# Designing a minibinder for a YCII-related domain-containing protein

Target sequence: MPLFVVTCTDNEGTVEKRLATRPKHVERLQKLDDEGKLIVAGAMPKEFGNPQAGFYGSTIIVDFESREALDAWLQEEPFLIEGIYAHIDVKPFNKAFPKE

Starting binder: DKEEEERELKKQIKEVIEEVSGDEEAKKYAEQLLELRKGLIENAGDKKAFDSYVAKIAALIVELKEKYPASHPIVQIFRSVFYFFAAQLFGDLV

None of these binders has been made or tested; all structures and outcomes are computed predictions.

## 1. K65R+Y83T+D92A

In the starting binder, our first baseline, K65 (helix 3) forms a salt bridge with target E16. Y83 (helix 4) hydrogen-bonds to E16 and rests against target V15, E16, P51 and Q52, while loop residue D92 makes a backbone hydrogen bond to target R22. Is this variant a stronger binder, a weaker binder or unchanged?

Prediction: Much weaker. No reliable bound structure emerges. Threonine probably cannot span the surface that tyrosine covers, though any of the swaps could contribute.

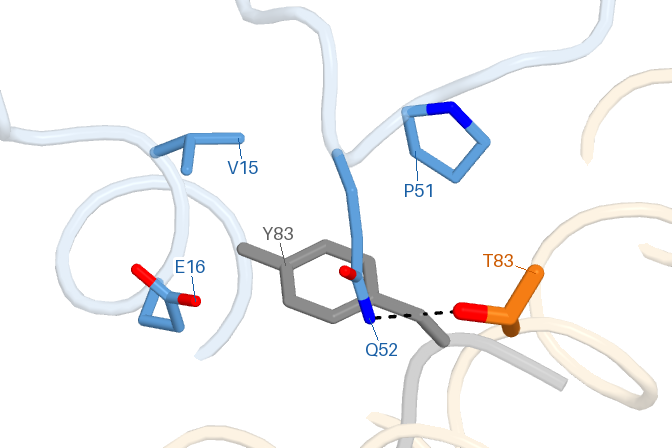
Y83T near target V15, E16, P51 and Q52, with the old side chain gray, the new one orange and target residues blue. Each close-up shows one of several predicted models, with close polar atoms joined by dashes; some don't hold up in repeat predictions, and the text doesn't count them.

## 2. A58Y

Binder A58, in helix 3, nestles against target E16, L19 and A20. Which word fits the variant's binding, stronger or weaker?

Prediction: Weaker, by a wide margin. Tyrosine touches target E16, K17 and A20, but binder D51 loses its salt bridge to target R22, and binder A55 and I61 lose their packing. The ring likely wedges the helices apart.

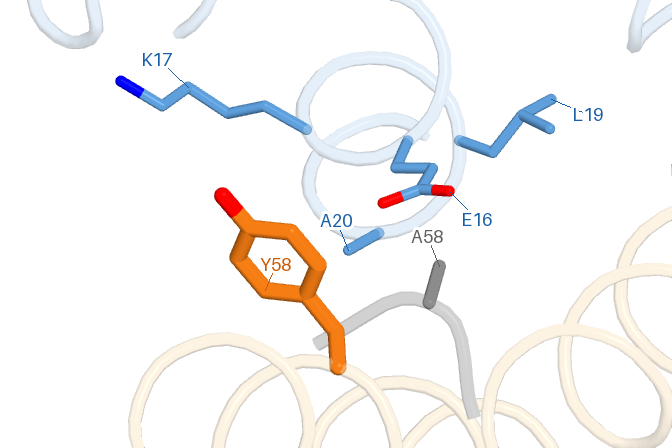
A58Y beside target E16, K17, L19 and A20.

## 3. Y83D+A86F+L93N

Binder Y83 links target E16 with the P51 loop, A86 (helix 4) grazes target L19 and P51, and loop residue L93 leans on target F55. How do these swaps affect the thermodynamic favorability of binding?

Prediction: It falls sharply, and the binder has no dependable placement. Aspartate at 83 would put negative charge near target E16, and phenylalanine at 86 may not fit.

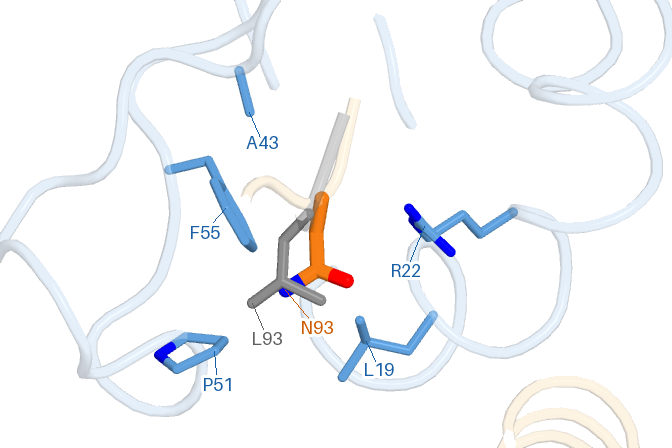
L93N with target L19, R22, A43, P51 and F55.

## 4. A58G

This swap removes the binder methyl group lying against target E16, L19 and A20. Does binding survive intact?

Prediction: Yes, and it improves. Glycine only brushes E16 and A20, while binder A55 now reaches A20. Together with the tyrosine result, this suggests that a minimal residue lets the helices sit closer. A58G joins the baseline.

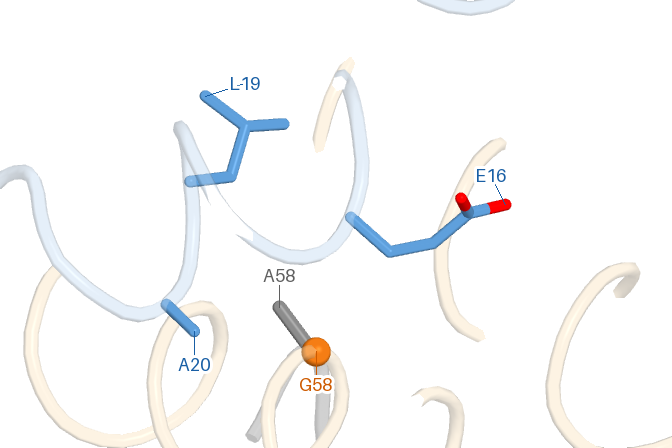
A58G facing target E16, L19 and A20.

## 5. A55G+A87I+F90Y

Binder A55 (helix 3) touches target A20 and P23, A87 (helix 4) touches target P51, and loop residue F90 lies against target L19, P51 and F55. If I introduce these swaps, does binding go down?

Prediction: Yes, it drops. G55 makes only glancing contact with target L19 and A20, I87 keeps P51, and Y90 shifts to target P45 and G49. Lost nonpolar packing at 55 or 90 could explain the decline.

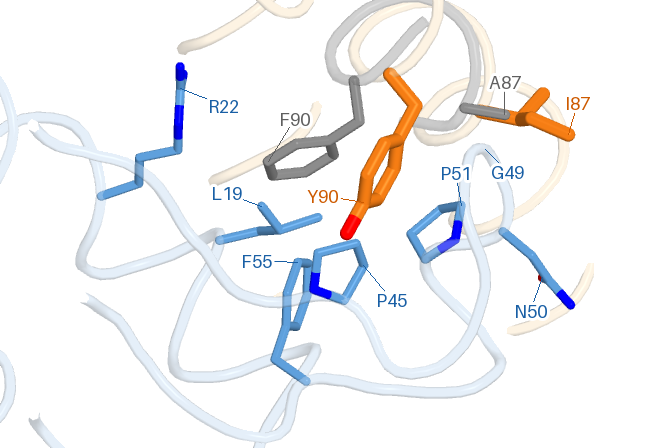
F90Y and A87I near target L19, P45, G49, P51 and F55.

## 6. A55W+I61A+A86L

Binder A55 meets target A20 and P23, I61 (helix 3) meets target E16, and A86 skims target L19 and P51. Where does this variant belong: stronger, weaker or unchanged?

Prediction: Far weaker, with no trustworthy complex. Tryptophan and leucine both add bulk where alanine already reaches the target, so crowding is a plausible cause.

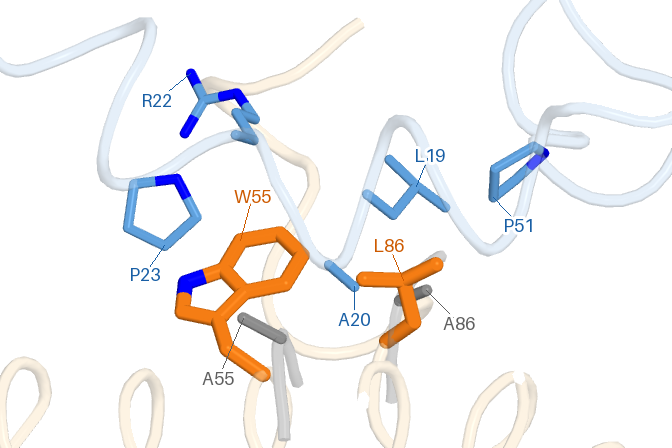
A55W and A86L beside target L19, A20, P23 and P51.

## 7. F82L+L89Q

In binder helix 4, F82 presses against target E16 and L19, and L89 just reaches target R22. Is the variant's binding stronger or weaker?

Prediction: Stronger. L82 keeps L19 but leaves E16, and Q89 lightly touches L19 and R22. Leucine may fit more easily, or polar glutamine may better suit the arginine nearby; the contacts do not settle it. Both swaps enter the baseline.

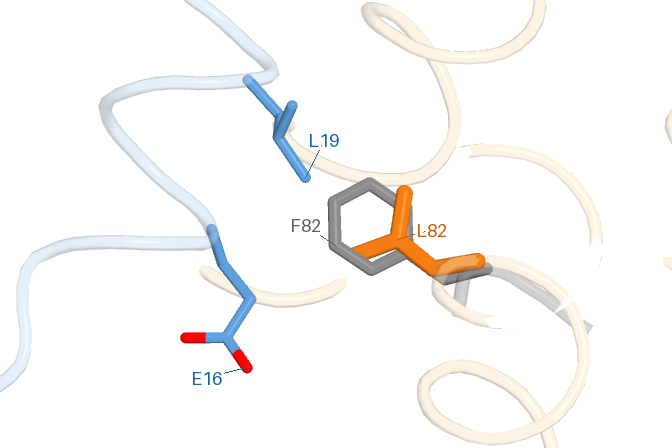
F82L next to target E16 and L19.

## 8. A55R+F90M+V94G

Binder A55 contacts target A20 and P23, and F90 now covers target P45, F48, G49 and P51. Terminal V94 makes a backbone hydrogen bond to target R18 and tucks against H25, L29 and G42. What happens to the favorability of binding?

Prediction: It goes down steeply, leaving the bound arrangement uncertain. Glycine removes the valine's nonpolar anchor, and arginine may be too large for position 55.

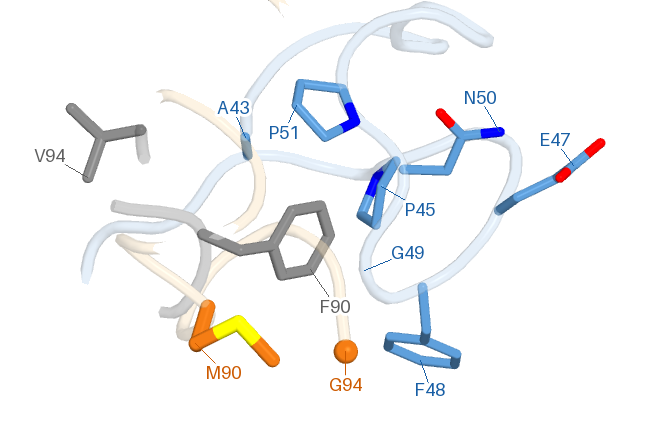
V94G and F90M, laid onto the earlier design's pose, near target A43, P45, F48, G49 and P51.

## 9. I61A+Y83R+L93E

Binder I61 and Y83 both contact target E16, with Y83 also reaching V15, P51 and Q52. Binder L93 touches target R22 and F55 and pairs its backbone with that of A43. Does binding come through intact?

Prediction: No, it weakens greatly. A61 still touches target E16, and E93 gains salt bridges to target R18 and R22. But R83 abandons V15, E16 and P51, contacting target N50 and Q52 instead, and binder R79 loses its salt bridge to E16. The disruption around E16 probably outweighs the new charge pairs.

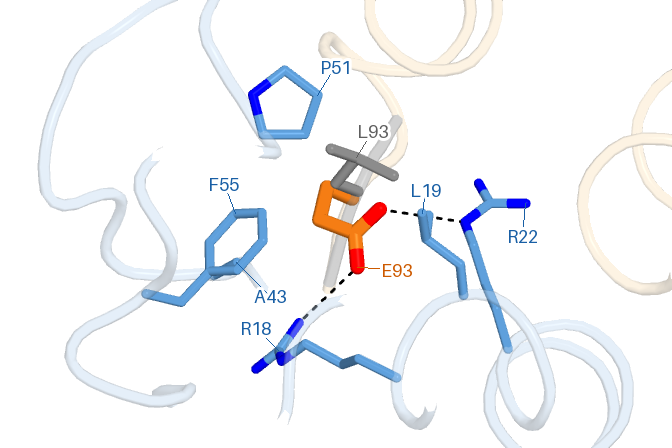
L93E among target R18, R22, A43 and F55.

## 10. R79H+Y83I+F90Y

Binder R79 (helix 4) pairs with target E16, Y83 hydrogen-bonds to that same glutamate, and F90 covers the target loop from P45 to P51. If I make these swaps, does binding go down?

Prediction: Yes, drastically, and no convincing docked structure remains. Histidine is shorter than arginine and mostly uncharged, and isoleucine has no hydroxyl, so E16 likely loses both partners.

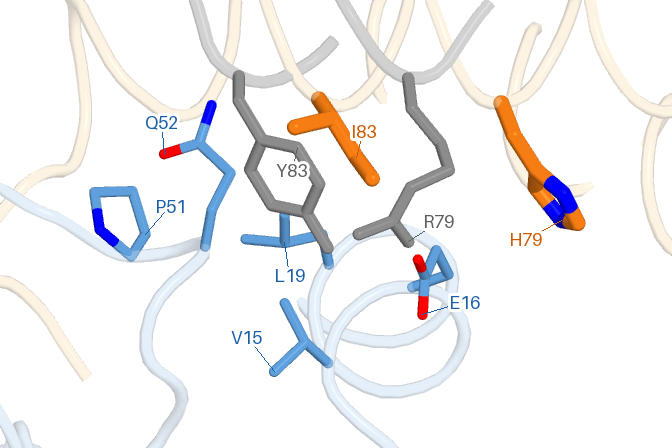
Y83I and R79H near target V15, E16, L19, P51 and Q52.

## 11. D92T

Binder D92 makes a backbone hydrogen bond to target R22. Should D92T be filed under stronger, weaker or no change?

Prediction: Essentially no change. Threonine keeps the bond, and binder F90 picks up target F55. A bond made through the backbone plausibly tolerates a different side chain. The baseline retains D92.

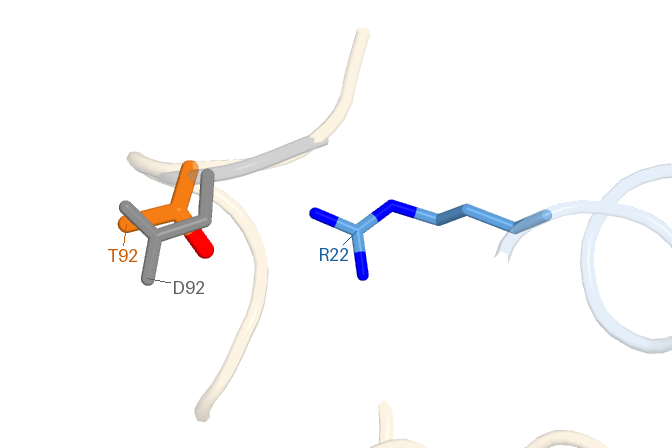
D92T beside target R22.

## 12. D51P+K65R+R79F

Binder D51 (helix 3) forms a salt bridge with target R22, while binder K65 and R79 do so with target E16. Does this variant bind more strongly or more weakly?

Prediction: Much more weakly, without a reliable binding mode. Proline and phenylalanine cannot form those salt bridges, and proline may also distort the helix. The effect of K65R cannot be separated out.

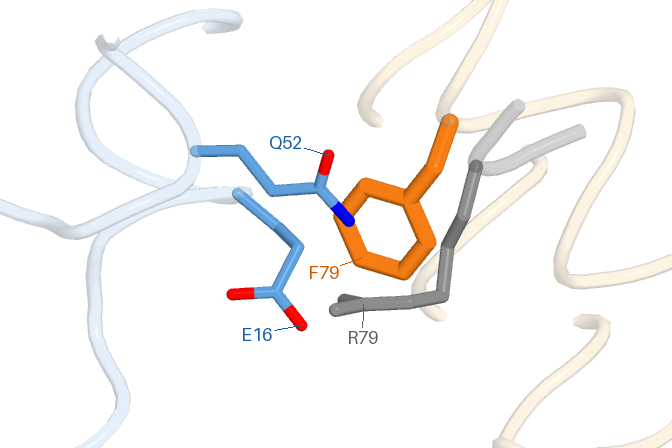
R79F near target E16 and Q52.

## 13. K27G+L93D

Binder K27, in helix 2, has no lasting target contact. Binder L93 touches target R22 and F55 and bonds backbone to backbone with A43. How does the favorability of binding respond?

Prediction: It is about the same. D93 keeps A43 and F55, binder V94 adds backbone hydrogen bonds to target H25 and S58, and binder F90 loses target P45. Leucine seems dispensable here, although the swaps could offset each other. Neither is kept.

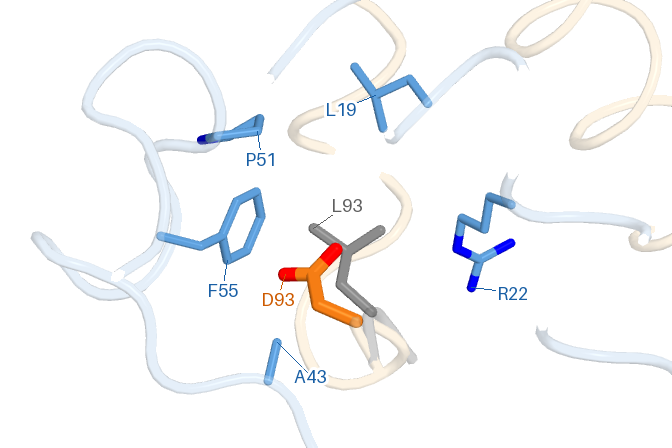
L93D with target L19, R22, A43, P51 and F55.

## 14. A59P

Binder A59, in helix 3, lies at the edge of contact with target A20. Does binding survive A59P intact?

Prediction: No, it weakens severely, and the complex cannot be placed with confidence. Proline lacks the backbone NH that a helix needs and, directly after G58, probably disrupts this binding helix.

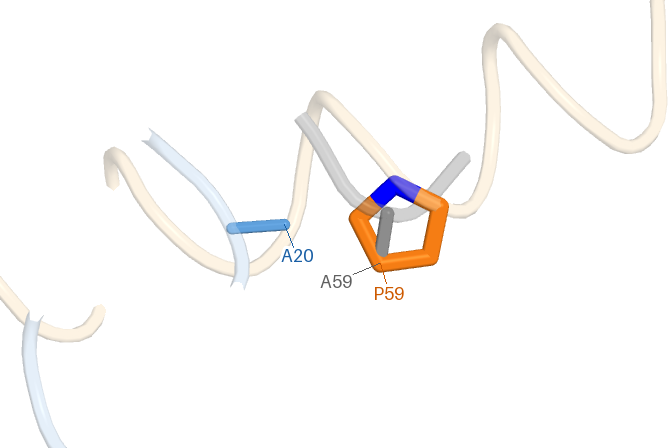
A59P opposite target A20.

## 15. I61K+F90M

Binder I61 rests on target E16, and F90 on target P45, F48, G49 and P51. If I introduce this pair, does binding go down?

Prediction: Yes, it drops a long way. K61 forms a salt bridge with E16, but binder R79 loses its own, and binder V62 leaves target K17. M90 keeps its predecessor's contacts except F48. The lysine may compete with R79 for the glutamate, though methionine could share responsibility.

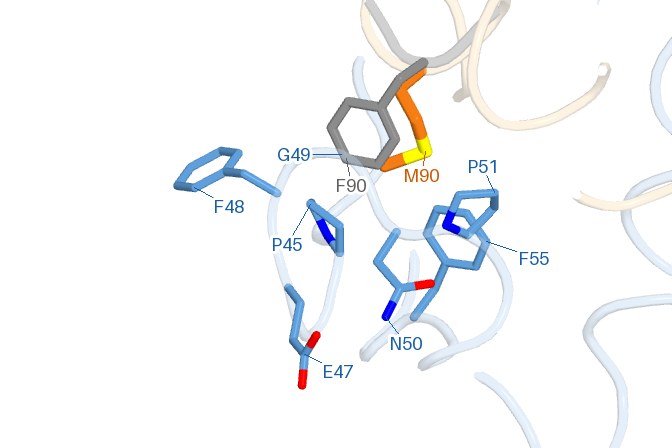
F90M near target P45, F48, G49, P51 and F55.

## 16. I61T+F90A+L93D

Binder I61 touches target E16, F90 spreads over the target's P45 to P51 loop, and L93 meets target R22, A43 and F55. Which bin fits this variant: stronger, weaker or unchanged?

Prediction: Stronger. T61 keeps E16, A90 touches only G49, and D93 adds a salt bridge to R22 while holding A43 and F55. Binder Y83 and A86 gain target L19, and L82 regains E16, although A87 leaves target P51. Smaller side chains may let helix 4 settle closer. L93D brought no gain alongside K27G, so the salt bridge alone cannot be credited. All three swaps join the baseline.

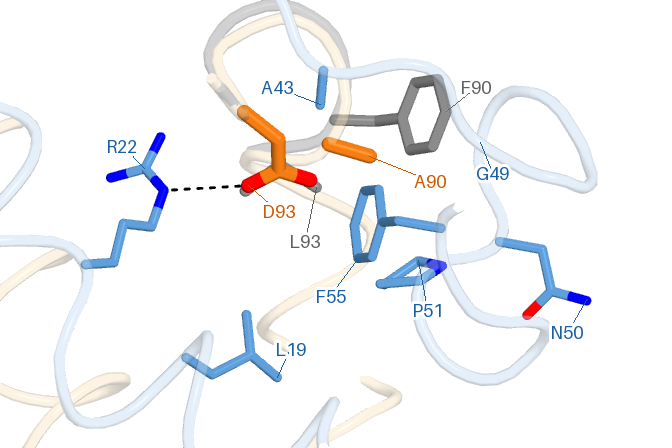
L93D and F90A near target L19, R22, A43, G49 and F55.

## 17. V62L

Binder V62, in helix 3, sits against target E16 and K17. Is binding with V62L stronger or weaker?

Prediction: Neither; it is about equal. Leucine touches the same residues, and binder K47 is no longer close to the like-charged target R22. There seems to be room for the extra carbon but little reward. V62 stays.

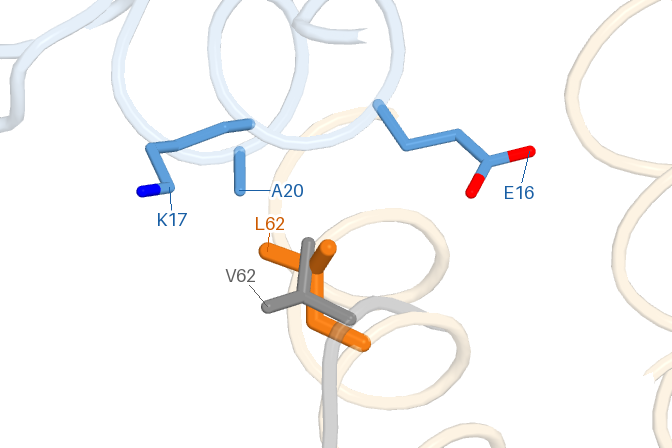
V62L beside target E16, K17 and A20.

## 18. A59M+R79W+Y83V

Binder A59 grazes target A20, R79 pairs with target E16, and Y83 hydrogen-bonds to E16 while contacting target V15, L19, P51 and Q52. What do these swaps do to the favorability of binding?

Prediction: It falls heavily, and no credible complex is found. Tryptophan cannot replace arginine's charge, nor valine the tyrosine's reach and hydroxyl, so support for E16 is again the likely casualty.

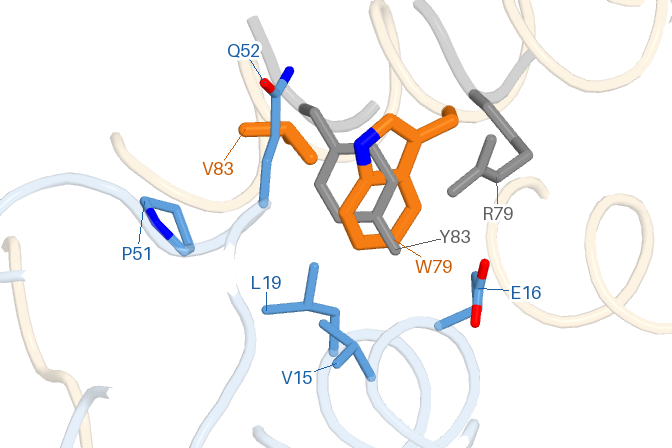
Y83V and R79W near target V15, E16, L19, P51 and Q52.

## What does this target want from a binder?

The best design is variant 16, carrying A58G+I61T+F82L+L89Q+F90A+L93D. It has a confidently modelled interface and is predicted to bind far better than the starting binder.

Final binder: DKEEEERELKKQIKEVIEEVSGDEEAKKYAEQLLELRKGLIENAGDKKAFDSYVAKIGALTVELKEKYPASHPIVQIFRSVLYFFAAQQAGDDV

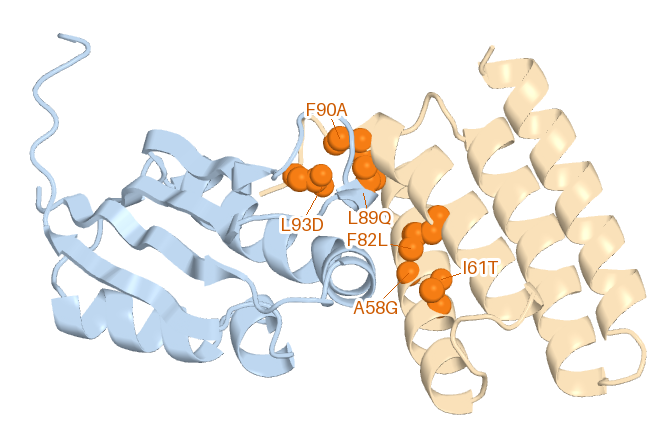
The final complex, with the target pale blue, the binder pale orange and side chains that differ from the start as orange spheres.

The predictions favor surrounding target E16 with positive charges at binder 65 and 79 and a tyrosine at 83, which also reaches target V15, L19, P51 and Q52. Every variant replacing R79 or Y83 fares far worse, though always with other swaps present.

Along the target's L19, A20 and P23, they favor small binder residues: glycine at 58 and alanine at 55 and 86. The best design also has threonine at 61, leucine at 82 and alanine at 90, each smaller than the original and adopted as part of a group.

Target R22 is met by binder aspartates 51 and 93 and glutamine 89. The binder's tail adds backbone hydrogen bonds to target R18, R22, H25, A43 and S58, with V94 supplying nonpolar packing against H25, L29, A41 and G42. Threonine at 92 and leucine at 62 are tolerated.

The predictions argue against bulk at 58, and probably at 55 and 86, against proline in helix 3, and against new charge pairs that come at the expense of the existing contacts with target E16.